Researcher: The target is a bacterial IS4-like transposase, or possibly one domain of it: MRGRPKQQTTLFSLRTPGDRVPAAHPLRRVKDMADAALAALSPTFDAMYSDTGRPSIPPEQLLKSCLLMAFYSVRSERLFCEQLDYNLLFRWFLDMGMEDASFDHSTFSQNRDRLLEHDVARRFFLAVMSQAQARG

The starting nanobody, numbered sequentially along its chain, is: EVQLQESGGGLVQAGGSLRLSCAASGRTDSVEFMGWFRQAPGKEREFVAEIDLKKGKTYYADSVKGRFTISRDNAKNTVYLQMNSLKPEDTAVYYCAAYGYNILEGVYWGQGTQVTVSS

Modeller: All structures and outcomes here are computed, with binding judged by predicted interface quality and never tested experimentally.

Researcher: What does L104S do in the binder's CDR3?

Modeller: The modelled interaction gets weaker. Leu104 lies against the target's Cys66, Leu67, Ala70, Phe125 and Met129. Serine keeps only a contact with target Met69 and a backbone hydrogen bond to Ala70, and is probably too small and polar for this hydrophobic patch.

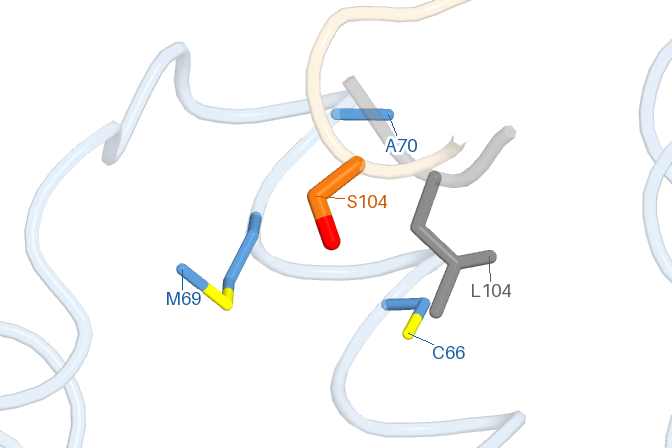
L104S is overlaid near target Cys66, Met69 and Ala70, with the old side chain gray, the new one orange and target residues blue. Each close-up shows one of several predicted models, with close polar atoms joined by dashes; the text follows the consensus of the predictions, so the two can differ.

Researcher: And I103Y, next door?

Modeller: That is a far poorer predicted binder. Ile103 nestles against the target's Arg122, Phe125 and Leu126, and tyrosine may be too bulky there. The mutant has no reliable placement, so its contacts cannot confirm this.

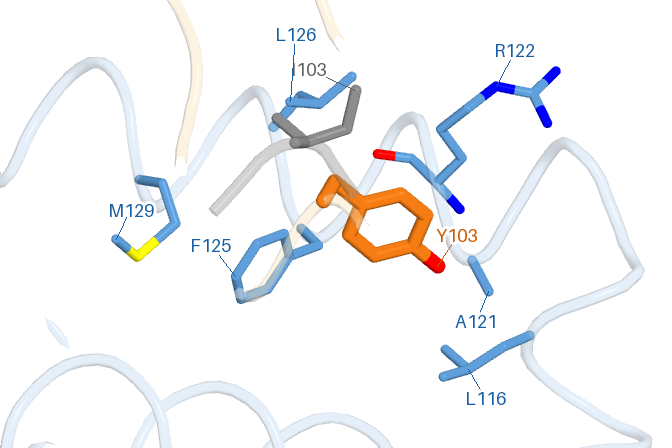
I103Y is shown with target Arg122, Phe125 and Leu126.

Researcher: What about E50Q in CDR2?

Modeller: It is predicted to be very harmful. Glu50 forms salt bridges with the target's Arg122 and Arg123, while the mutant finds no convincing pose. Glutamine is similar in size but neutral, suggesting that the negative charge matters.

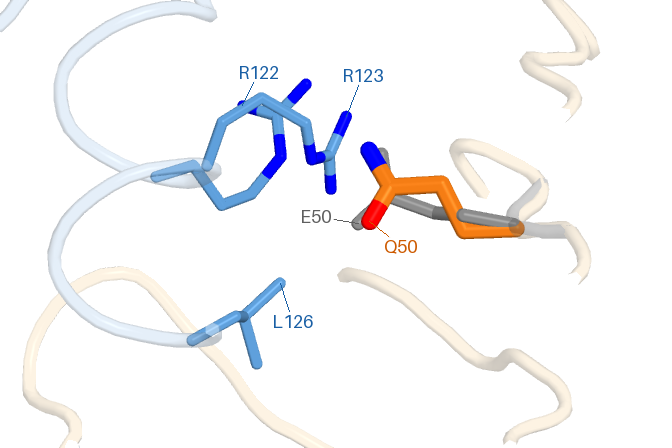
E50Q is laid onto the earlier pose beside target Arg122 and Arg123.

Researcher: How does Y101R in CDR3 fare?

Modeller: The modelled interaction gets stronger, making this the running best. Tyr101 has no consistent contact, and arginine brings a positive charge near the target's Arg122, which hardly explains a gain. The benefit may be indirect, as binder Val107 acquires a backbone hydrogen bond to target Gln133.

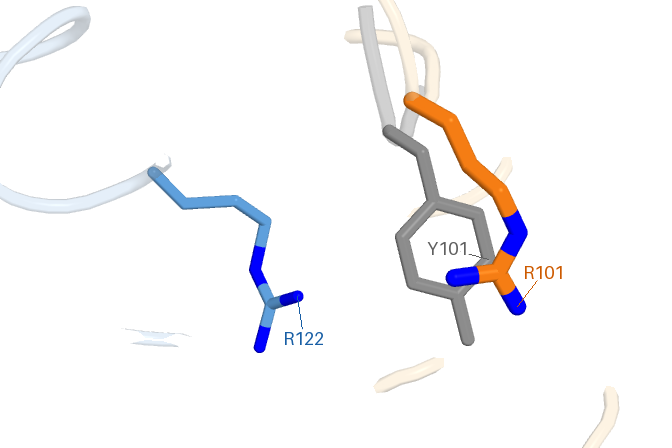
Y101R is shown with target Arg122.

Researcher: Suppose we add E32Y and F33Y in CDR1, with I103V and G106N in CDR3.

Modeller: Together they are predicted to be harmless, but no improvement, so the running best stays. Tyr33 keeps phenylalanine's packing against target Arg122 and adds a hydrogen bond, while Val103 preserves isoleucine's contacts. Position 32 remains unengaged, Asn106 loses glycine's faint touch on target Met129, and binder Val107 loses its hydrogen bond.

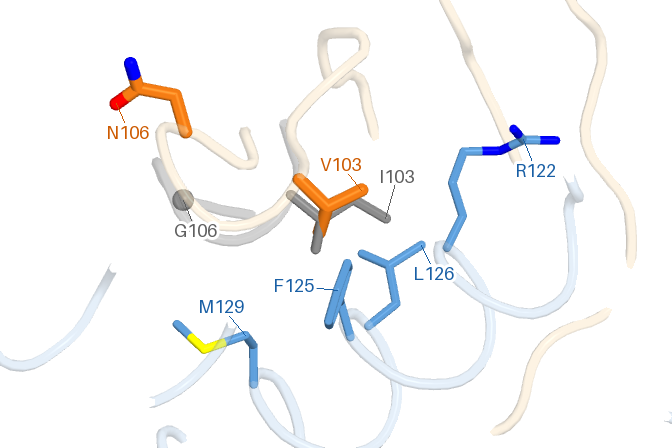
I103V and G106N are shown with target Arg122, Phe125, Leu126 and Met129.

Researcher: What about F33L with E50D?

Modeller: The modelled interaction gets much weaker, with no dependable pose. Both original residues contact the target's Arg122. Aspartate keeps the charge but may not reach far enough, and leucine lacks a flat ring to lay against arginine. Either could be responsible.

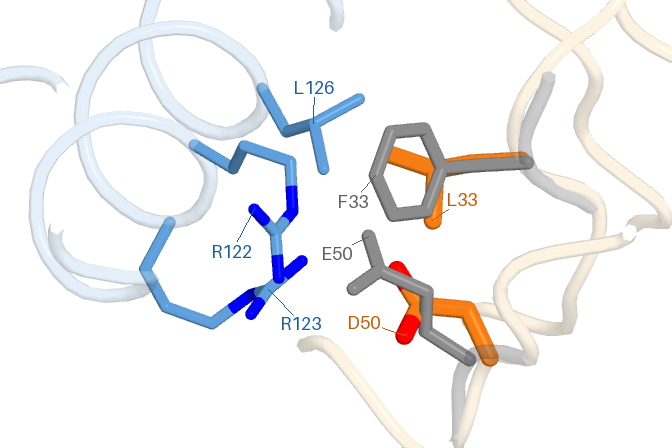
E50D and F33L are laid onto the earlier pose near target Arg122, Arg123 and Leu126.

Researcher: And Y59F in CDR2, with Y99L, I103A and G106F in CDR3?

Modeller: This is a much poorer predicted binder, and its placement is uncertain. In the running best, Tyr59 meets the target's Asp119, while Tyr99 and Ile103 cover its Leu126. Shrinking those last two may remove needed packing, or phenylalanine may crowd glycine's place near target Met129. The effects cannot be separated.

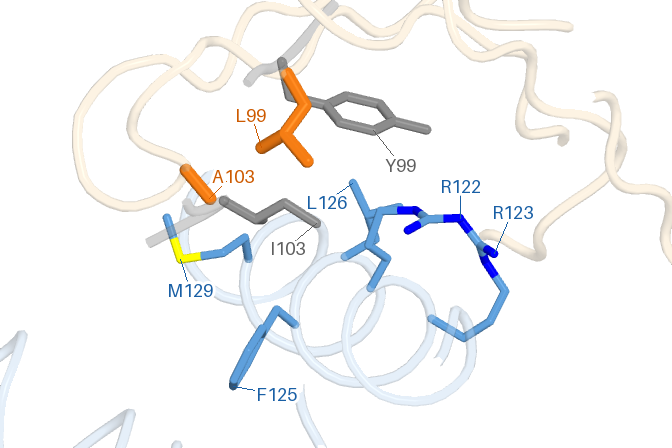
I103A and Y99L are laid onto the earlier pose near target Arg122, Phe125 and Leu126.

Researcher: What happens with E32K and I103V?

Modeller: The pair is predicted to be helpful and joins Y101R in the running best. Valine keeps isoleucine's packing against the target's Arg122, Phe125 and Leu126, and position 32 has no lasting contact before or after. Binder Phe37 and Arg45 gain contact with target Ser130, and Tyr59 hydrogen-bonds to target Asp119. However, hydrogen bonds to target Gln133 disappear, as does binder Leu104's contact with target Met129, so the cause is unclear.

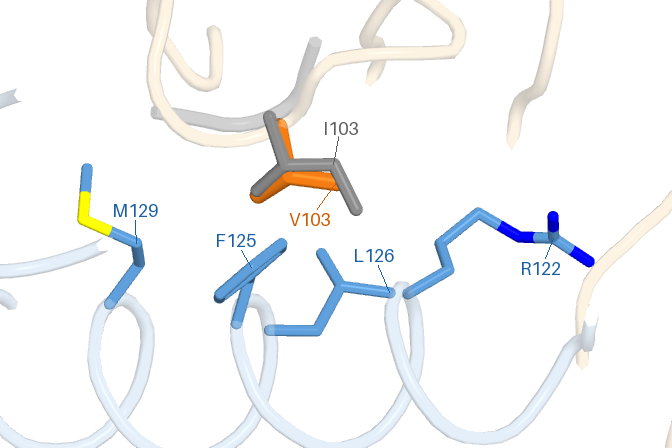
I103V is shown with target Arg122, Phe125 and Leu126.

Researcher: Does V107L in CDR3 change anything?

Modeller: The modelled interaction is about as strong as before, and the substitution is not kept. Leucine rests on the target's Met129 just as valine does, a natural hydrophobic match. Binder Leu104 also regains that methionine, without evident benefit.

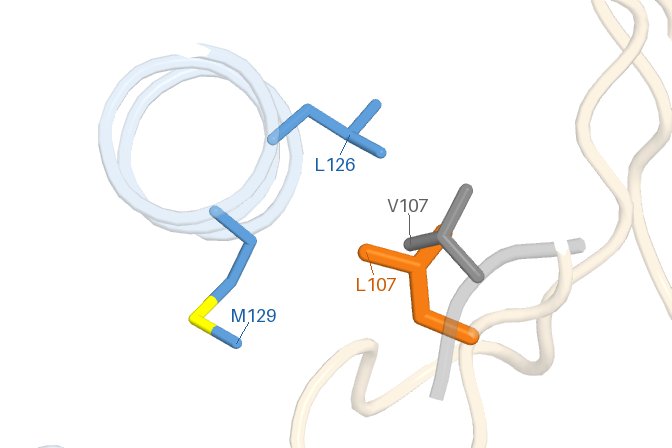
V107L is shown with target Leu126 and Met129.

Researcher: What about E50W and Y59N, both in CDR2?

Modeller: They are predicted to be very harmful, leaving no credible pose. Tryptophan cannot make Glu50's salt bridges to the target's Arg122 and Arg123, and asparagine lacks the ring that Tyr59 sets against target Asp119. Both losses could contribute.

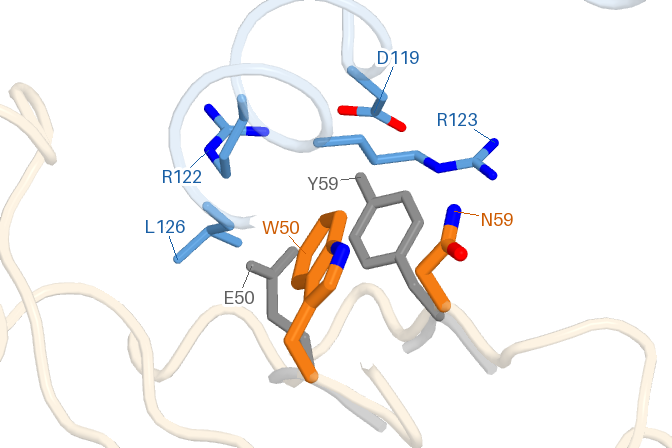
E50W and Y59N are shown with target Asp119, Arg122 and Arg123.

Researcher: And F33Q alone?

Modeller: The modelled interaction gets far weaker, and the mutant cannot be placed reliably. Phe33 lies against the target's Arg122. Since tyrosine is tolerated in an earlier mutant, this arginine seems to favor an aromatic face over a flexible polar chain.

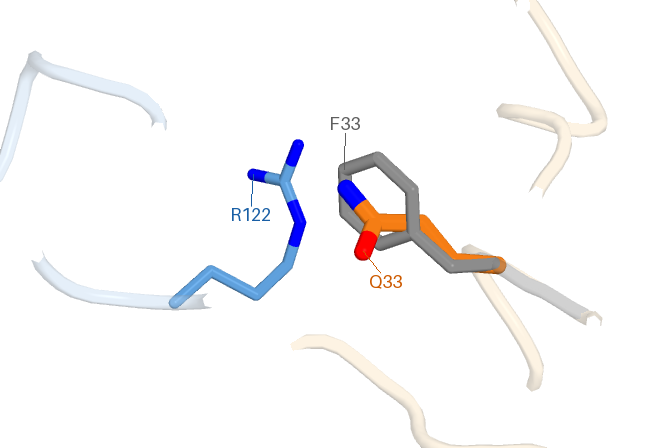
F33Q is laid onto the earlier pose beside target Arg122.

Researcher: How do Y99F and L104Y do together?

Modeller: They give a poorer predicted binder. Phe99 keeps target Leu126 but loses Arg122. Tyr104 leaves the target's Leu67 and Ala70, reaches Met69 and Leu116, and hydrogen-bonds to Glu77 and Arg112. The pose shifts and binder Tyr59 loses its hydrogen bond, so the new polar contacts may come at the expense of the overall fit.

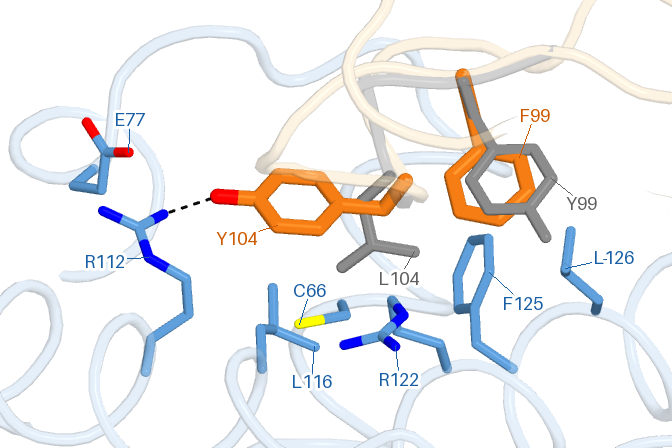
L104Y and Y99F are overlaid in the new pose near target Glu77, Arg112, Arg122 and Leu126.

Researcher: What about L104W?

Modeller: It is predicted to be harmful. Tryptophan keeps the target's Cys66, Ala70 and Phe125, trading Leu67 for Leu116. Elsewhere, binder Glu44 loses its salt bridge to target Arg135, and Tyr59 its hydrogen bond to target Asp119. The large ring may disturb how the nanobody sits.

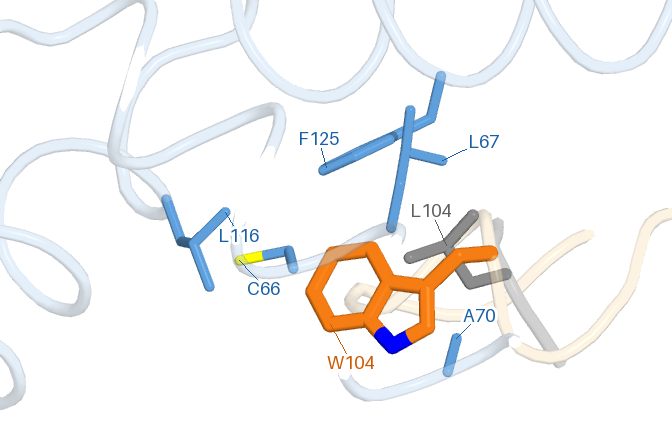
L104W is shown with target Cys66, Leu67, Ala70, Leu116 and Phe125.

Researcher: Suppose we combine F33Y, D52N, E105K and V107L.

Modeller: Predicted binding is essentially unchanged, and the running best stands. Tyr33 again adds a hydrogen bond to target Arg122, and Leu107 keeps target Met129. Binder positions 52 in CDR2 and 105 in CDR3 have no persistent contacts either way, perhaps explaining why their charge changes are tolerated.

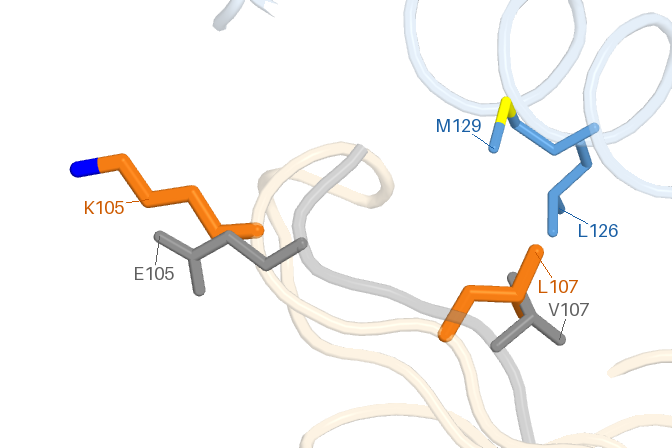
V107L and E105K are shown with target Leu126 and Met129.

Researcher: And Y59F, G100S, G106L and V107L?

Modeller: The modelled interaction gets stronger, and all four enter the running best. Phe59 loses tyrosine's hydrogen bond to target Asp119 but still packs there. Ser100 now grazes target Arg122, while position 106 remains unengaged. Leu107 extends across the target's Leu126 and Met129, and binder Leu104 regains Met129. Broader hydrophobic cover may help, as may replacing flexible CDR3 glycines, but no single substitution can take the credit.

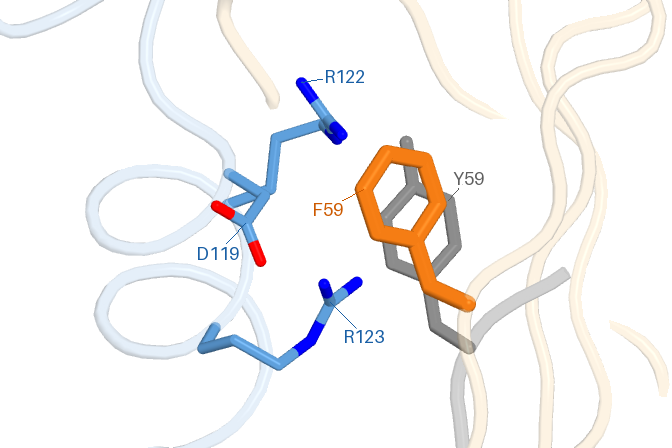
Y59F is shown with target Asp119, Arg122 and Arg123.

Researcher: What about F33Y, E50T, F59A and N102D?

Modeller: That is a far poorer predicted binder, without a trustworthy pose. Threonine removes Glu50's charge, alanine removes the ring beside target Asp119, and aspartate puts a charge where Asn102 brushes the target's Leu116 and Phe125. Losing the salt bridges is a plausible cause, given E50Q, but is not isolated here.

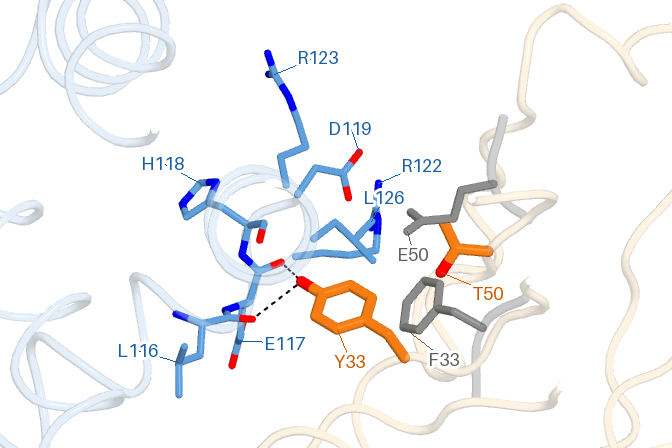
E50T and F33Y are shown with target Asp119, Arg122 and Arg123.

Researcher: How does F33Y fare with L104F?

Modeller: The modelled interaction gets much weaker. Tyr33 hydrogen-bonds to target Arg122, binder Arg101 gains a salt bridge with target Glu117, and Phe104 keeps leucine's partners except target Cys66. These contacts do not explain so large a drop. Earlier tolerance of F33Y points tentatively to the ring at 104.

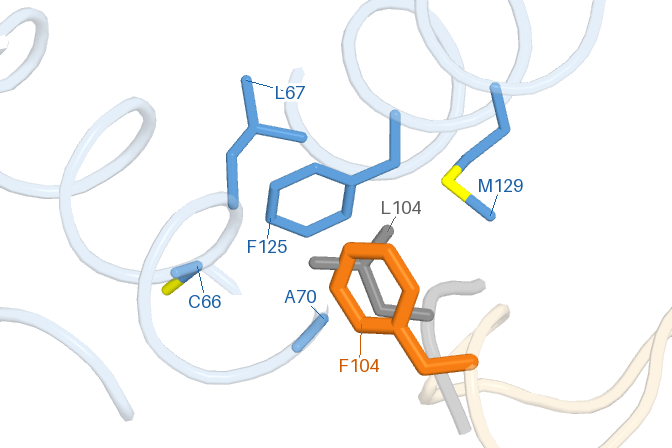
L104F is shown with target Cys66, Leu67, Ala70, Phe125 and Met129.

Researcher: And R101L with L104I?

Modeller: The pair is predicted to be harmful. Leu101 removes the like charge near target Arg122 but only skims that residue and target Leu116. Ile104 keeps most of leucine's partners but loses target Met129. Its different branching, the loss of binder Arg101, or both may matter.

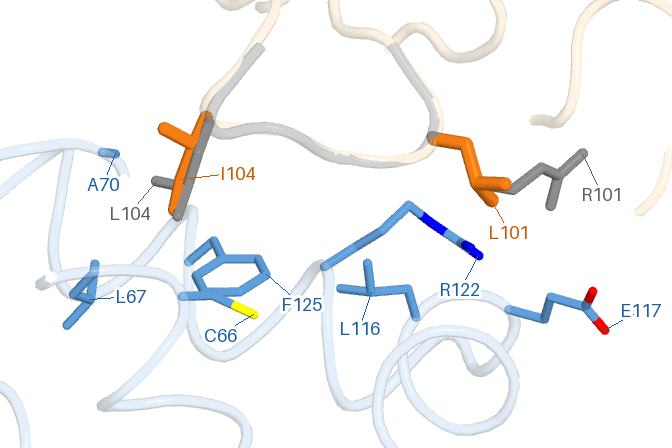
L104I and R101L are shown with target Cys66, Leu67, Ala70, Leu116, Arg122 and Phe125.

Researcher: Which design is best overall?

Modeller: The one carrying E32K, Y59F, G100S, Y101R, I103V, G106L and V107L. It is a far better predicted binder than the start, though confidence in its interface is moderate. Its sequence is: EVQLQESGGGLVQAGGSLRLSCAASGRTDSVKFMGWFRQAPGKEREFVAEIDLKKGKTFYADSVKGRFTISRDNAKNTVYLQMNSLKPEDTAVYYCAAYSRNVLELLYWGQGTQVTVSS

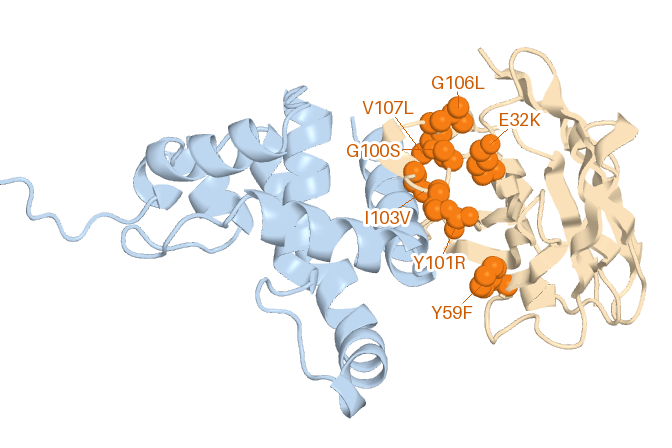
The final complex shows the target in pale blue, the binder in pale orange and the side chains changed from the start as orange spheres.

Researcher: What does this target want from a binder?

Modeller: The predictions favor glutamate at binder position 50, facing the target's helical Arg122 and Arg123, with aromatic rings at 33 against Arg122 and at 59 against Asp119. In CDR3, they favor leucine at 104 on the patch around target Leu67, Ala70 and Phe125, and compact valine or isoleucine at 103. Binder Tyr99 and leucine or valine at 107 cover target Leu126 and Met129, and arginine at 101 helps for unclear reasons.

The binder's framework Phe37, Glu44, Arg45, Phe47 and Trp109 complete the modelled interface, though none is varied. The predictions argue against replacing binder Glu50, losing the ring at 33, putting tyrosine at 103, or placing serine or an aromatic at 104, even when the change offers new hydrogen bonds.